Mutating a nanobody against an autophagy-related protein

The target is an autophagy-related protein from Sar, possibly one domain of it: MSLKETVPFEKRAAEASRILSKYPDRVPVICEKAPRTNLPEIEKKKFLVPGSMLCGEFKYIVHKHIQQAANGTGLAADQVIYLFTTNGRSNTAVKTGALMSEIYDGYKSDDGFLYIAYSAENTLG

The starting nanobody, numbered sequentially like the target, is: EVQLVESGGGLVQPGGSLRLSCAASGYTSSLNYMGWYRQAPGKGREFVAAIFLSGTKSYADSVKGRFTISRDNSKNTVYLQMNSLRAEDTAVYYCAAFEIGFDAKDYWGQGTQVTVSS

Predicted starting complex, target first:
Amino acid sequence: MSLKETVPFEKRAAEASRILSKYPDRVPVICEKAPRTNLPEIEKKKFLVPGSMLCGEFKYIVHKHIQQAANGTGLAADQVIYLFTTNGRSNTAVKTGALMSEIYDGYKSDDGFLYIAYSAENTLG
Amino acid sequence: EVQLVESGGGLVQPGGSLRLSCAASGYTSSLNYMGWYRQAPGKGREFVAAIFLSGTKSYADSVKGRFTISRDNSKNTVYLQMNSLRAEDTAVYYCAAFEIGFDAKDYWGQGTQVTVSS
Repeated sequence: MSLKETVPFEKRAAEASRILSKYPDRVPVICEKAPRTNLPEIEKKKFLVPGSMLCGEFKYIVHKHIQQAANGTGLAADQVIYLFTTNGRSNTAVKTGALMSEIYDGYKSDDGFLYIAYSAENTLG
Repeated sequence: EVQLVESGGGLVQPGGSLRLSCAASGYTSSLNYMGWYRQAPGKGREFVAAIFLSGTKSYADSVKGRFTISRDNSKNTVYLQMNSLRAEDTAVYYCAAFEIGFDAKDYWGQGTQVTVSS
């Protein structure tokens, strides 16, 4: 189940507000498995990312977490993954050349988190 | 548990160069990002340069073309080569290392003063 389904909006919004106040150079990101992909679920879903980080670098980090969740079983090191914003209005493929701050400003959710889904396919299904 | 120690600051004339070093010690396996920030008197801390685990580098617009970040993994040391220094580069320079994961652990050095004055 996604964090939006298990944590009330008020708690998510309070956490994002606290994080943005305490860490002005970072953006709060929640990254979860897309509903219909066969990739393993990552253990660590919350990320505080420097706004100056390229999305391609964030994708590299997510890929490493997926490999760790696979625990060496069935996931090839060259497995391609795709990232999408999922802000409840639209789902948009993340451009690797964009800054995380730019993606955050354009696609953050009403609760103050940027939601990103990962998939083995170039679609959310 | 991670300690960062900066060195290489000092007084330099405009147009001069300095090389800052940041040696990391302790448990460093969880670090995804090392970089440099600076703070001038009366101003907030601003981003200068970063090097990621992938080797990719990022720079603030104000330093592009003049500053170069690099890393020596054998020494767990990050360097900032600062060329063509200007008066506005005067600041305390801090080395930073960040975990990108769930705990948002921030590690900062003590800072090293860079003064650009004729």

Every structure and binding effect described here is a computational prediction, not a measurement.

The first candidate carries S58D in the binder's CDR2, where serine hydrogen-bonds to the backbone of target S52. The calculation disfavors it. No reliable pose emerges, so it is only a guess that a charged carboxylate cannot replace the hydroxyl.

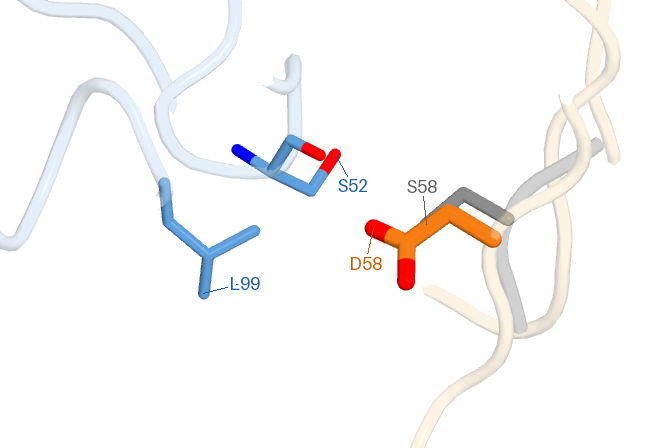
S58D near target S52 and L99, with the old side chain gray, the new one orange and target residues blue. Dashes in these pictures mark polar contacts in a single prediction; some don't hold up in repeat predictions, and the text doesn't count them.

The next candidate pairs L53I and T56S in CDR2. L53 grazes target Y60 and K64, while T56 rests against target E57 and hydrogen-bonds to it. The modelled interaction gets much stronger, and this becomes the parent sequence for further mutations. I53 now sits against Y60 and S56 keeps threonine's contacts, although binder S54 loses its bond to E57. Isoleucine's branching may fit the aromatic ring better, but neither mutation is tested alone.

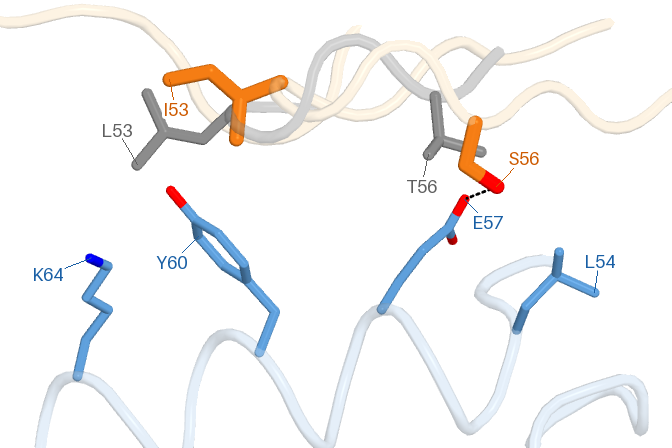
L53I and T56S with target L54, E57, Y60 and K64.

In CDR1, N32D comes with Y33V. N32 has no stable contact in the parent sequence, whereas Y33 lies against target P50 and M53 and hydrogen-bonds to target S52 and M53. The pair is predicted to be advantageous and is carried forward. The pose shifts: V33 hardly reaches the target, D32 meets target I61 and forms a salt bridge with target K64, and binder Y37 bonds to target D25. The charge pairing and new pose may together outweigh the lost tyrosine contacts.

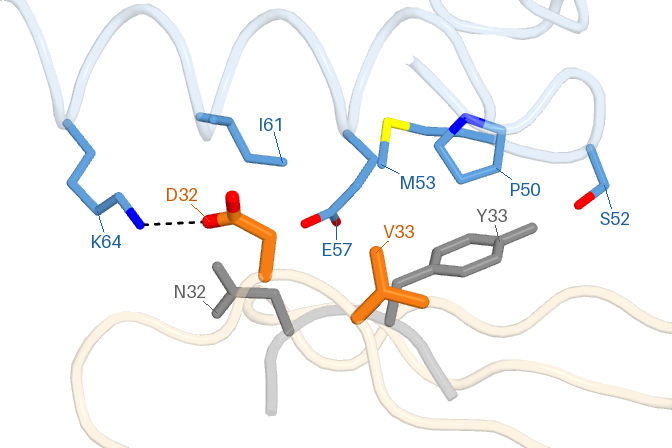
N32D and Y33V with target P50, S52, M53, E57, I61 and K64.

D32Y then replaces the aspartate that touches target I61 and pairs with K64. The modelled interaction gets far weaker, so D32 stays. Tyrosine finds no lasting partner, and binder I53 loses its contacts with target E57 and I61. A small acid probably suits the lysine's surroundings better than a bulky neutral ring.

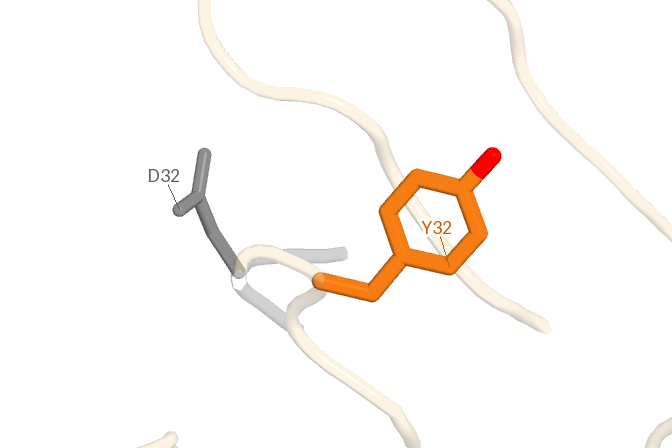
D32Y, with the old binder laid onto the new pose and no target residue near enough to draw.

Another candidate combines I53N with D106E in CDR3. I53 contacts target Y60, I61 and K64, and D106 forms a salt bridge with target R26. It is inferior by the score and is dropped. E106 preserves the bridge, while N53 keeps only a backbone hydrogen bond to target E57. Lost hydrophobic packing is the likelier cause, though the longer acid may contribute.

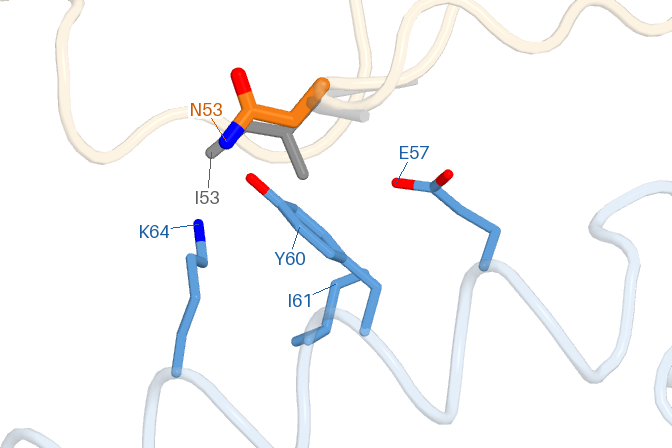
I53N with target E57, Y60, I61 and K64.

S54R and D106W alter a CDR2 serine that bonds to target E57 and touches Y60, and the aspartate paired with target R26. The calculation disfavors the combination, leaving the parent sequence unchanged. R54 keeps the backbone bond to E57 but loses the side-chain one, and forms no salt bridge despite its charge. W106 merely leans on R26. Either lost polar interaction could explain the result.

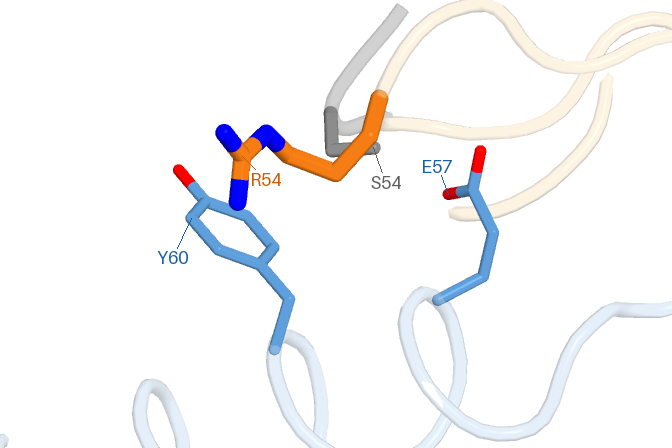
S54R with target E57 and Y60.

F52Y adds a hydroxyl to the CDR2 ring lying against target M53 and E57. This candidate is superior by the score and becomes the parent sequence. Tyrosine touches the same residues, so the contacts do not explain the gain. A more polar ring may simply sit more comfortably beside glutamate.

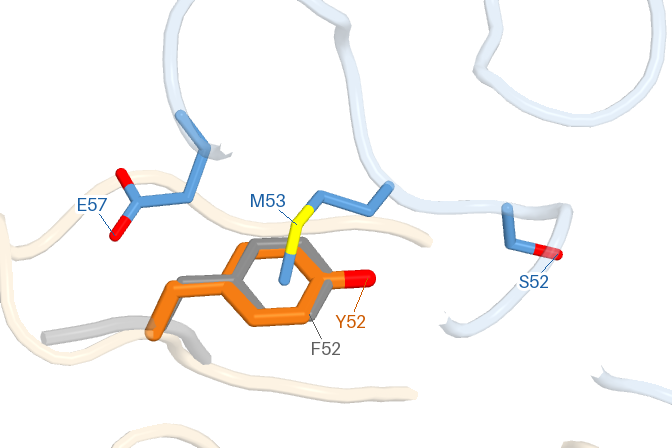
F52Y with target S52, M53 and E57.

Next come T28I, at a CDR1 position without stable target contact, and F98L, at a CDR3 ring resting on target R26 and P50. Together they are predicted to be very damaging, and neither is kept. I28 still has no partner, L98 only brushes the ring's former neighbours, and hydrogen bonds to target D25, S52 and E57 disappear elsewhere. Losing the ring is the more plausible cause, though the pair cannot establish that.

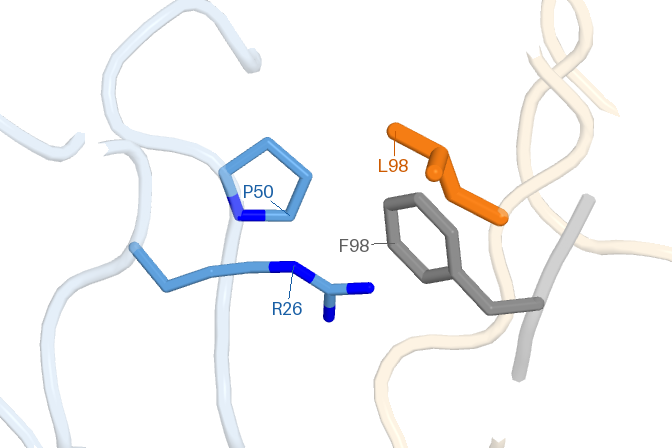
F98L with target R26 and P50.

G101P changes a CDR3 glycine that skims target K46, F47 and L48. It is predicted to be tolerated, with no clear gain, so the parent sequence keeps glycine. Proline contacts target K44, F47 and H65, but binder F102 loses target E15, F47 and F113. These changes may roughly cancel.

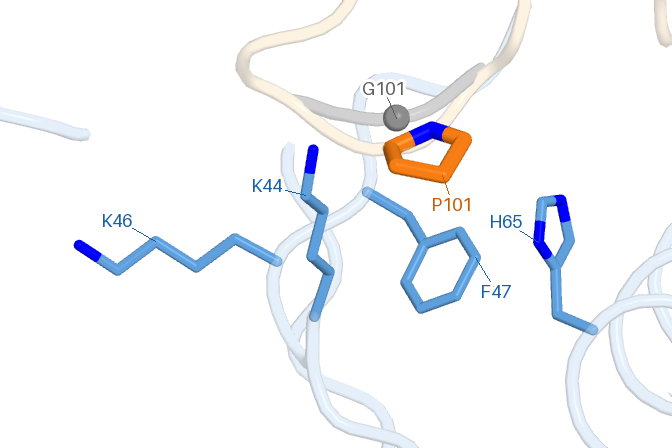
G101P with target K44, K46, F47 and H65.

Back in CDR2, Y52V and S54T replace the ring on target M53 and E57 and the serine that bonds to E57 and touches target Y60. The calculation strongly disfavors this candidate, and it is set aside. Valine reaches the same residues as tyrosine, but T54 lacks the backbone bond to E57, and binder F47 parts from target S52. Valine may cover too little surface, or the branched side chains may distort the loop.

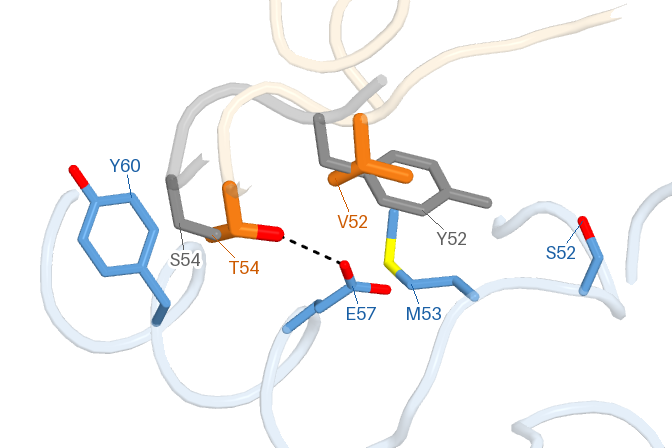
Y52V and S54T with target S52, M53, E57 and Y60.

M34L, at a CDR1 position with no persistent contact, accompanies F102L in CDR3. F102 nestles among target E15, I19, K46, F47 and F113, and its backbone bonds to that of K46. The modelled interaction is essentially unchanged, and the parent sequence stands. L102 keeps the backbone bond and touches target I19, K46 and L48, suggesting that a smaller hydrophobic group can serve here.

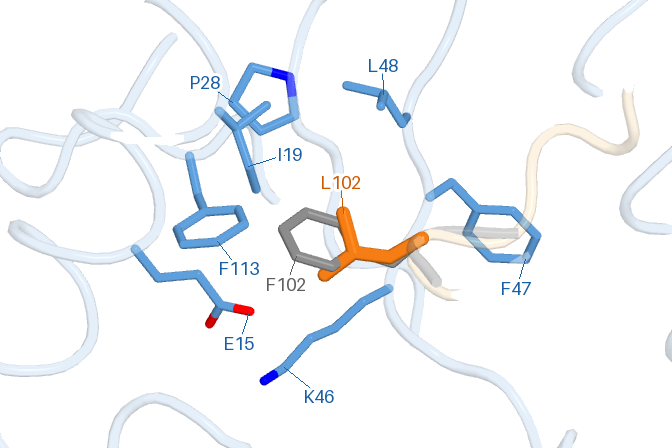
F102L with target E15, I19, P28, K46, F47, L48 and F113.

S58N revisits the serine that touches target S52 and bonds to its backbone. The modelled interaction gets weaker, so serine remains. Asparagine makes only glancing contact, and the binder's framework residues Y37 and F47 lose their links to target D25 and S52. Considered alongside S58D, this suggests that the site prefers a short hydroxyl to a larger polar group, charged or not.

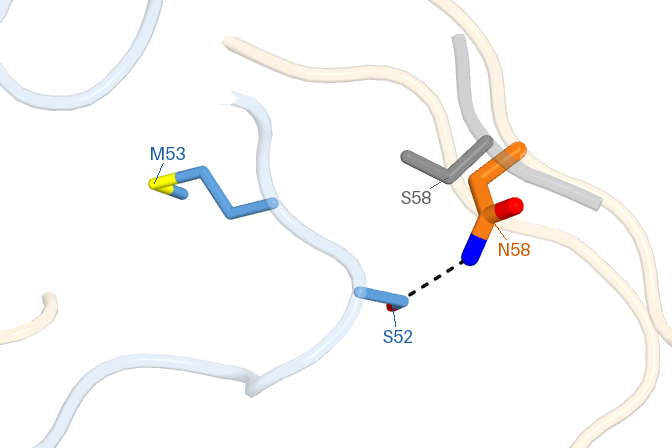
S58N with target S52 and M53.

D32P and Y52R replace the aspartate, now touching only target I61, and the tyrosine on target M53 and E57. The candidate is far inferior by the score and is discarded. Its pose is too uncertain for contacts to be read. Proline could strain CDR1, and arginine could be a poor substitute for a flat ring, but both ideas are conjecture.

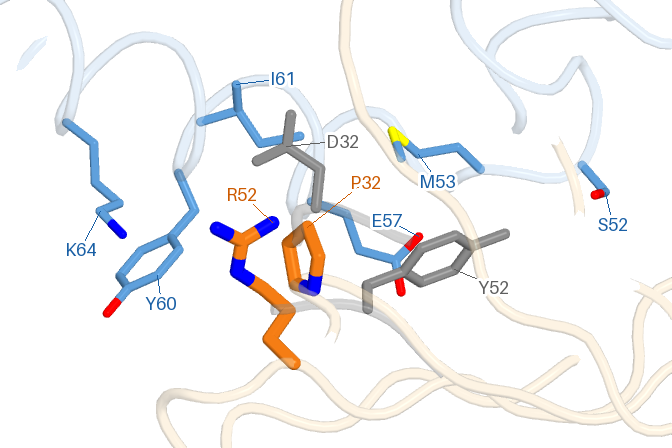
D32P and Y52R with target S52, M53, E57, Y60, I61 and K64.

F98L is now made alone, replacing the ring against target R26 and P50. It is predicted to be severely damaging, and F98 is retained. Leucine holds P50 but loses R26, while binder Y37 and S54 again lose hydrogen bonds to target D25 and E57. This mutation is thus enough to account for the earlier result with T28I. An aromatic face probably supports arginine's flat, charged group in a way leucine cannot.

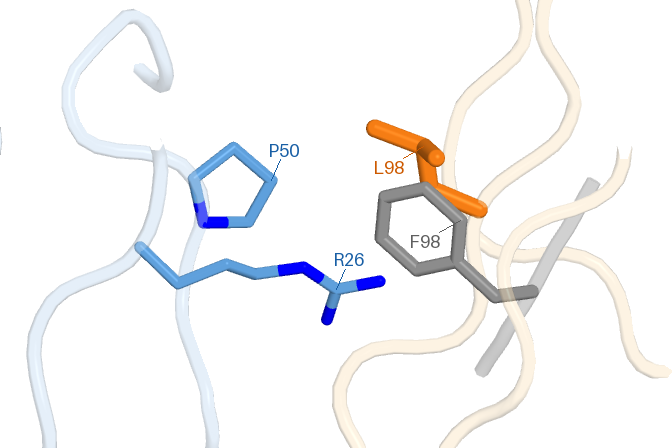
F98L with target R26 and P50.

S54N and F102Y change the serine bonded to target E57 and the ring among target E15, I19, K46, F47 and F113. The modelled interaction gets much weaker, and neither mutation is adopted. N54 touches target Y60 but no longer bonds to E57. Y102 gains a hydrogen bond to E15 and contact with target L48, yet leaves F47 and F113. The lost bonds, a hydroxyl in a largely hydrophobic site, or both may be responsible.

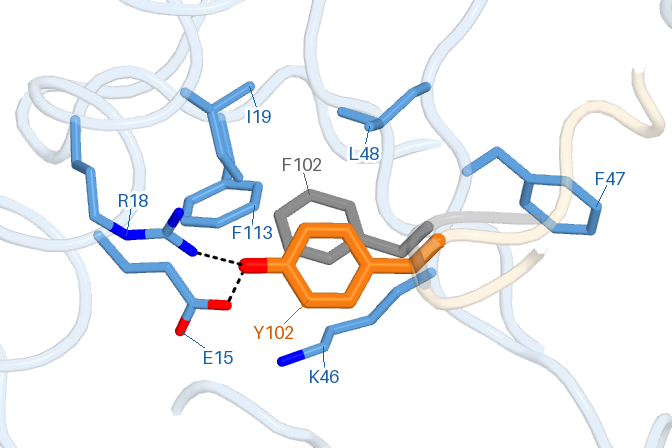
F102Y with target E15, R18, I19, K46, F47, L48 and F113.

The best design carries N32D, Y33V, F52Y, L53I and T56S, has a confidently modelled interface, and is strongly favored over the start by the calculation: EVQLVESGGGLVQPGGSLRLSCAASGYTSSLDVMGWYRQAPGKGREFVAAIYISGSKSYADSVKGRFTISRDNSKNTVYLQMNSLRAEDTAVYYCAAFEIGFDAKDYWGQGTQVTVSS

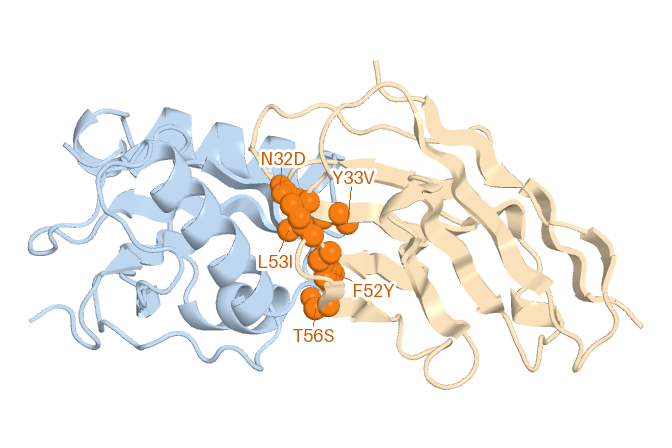
The final complex, with the target pale blue, the binder pale orange and side chains that differ from the start as orange spheres.

Against this target, the predictions favor a CDR2 that combines packing with small hydrogen-bonding groups. That means tyrosine at binder position 52 against target M53 and E57, isoleucine at 53 against target Y60, I61 and K64, serines at 54 and 56 bonding to E57, and serine at 58 reaching the backbone of target S52. In CDR1 they favor aspartate at 32 together with valine at 33, although the salt bridge to K64 does not persist in the final model.

In CDR3, the favored design has an aromatic ring at 98 and an acid at 106, both engaging target R26. Hydrophobic residues at 100 and 102 pack against the target while their backbones bond to its strand at L48 and K46, and leucine appears acceptable at 102. The predictions argue most directly against leucine at 98, tyrosine at 32, and aspartate or asparagine at 58. With less certainty, because the mutations came in pairs, they also discourage giving up the ring at 52, the hydrophobic group at 53 or the serine at 54.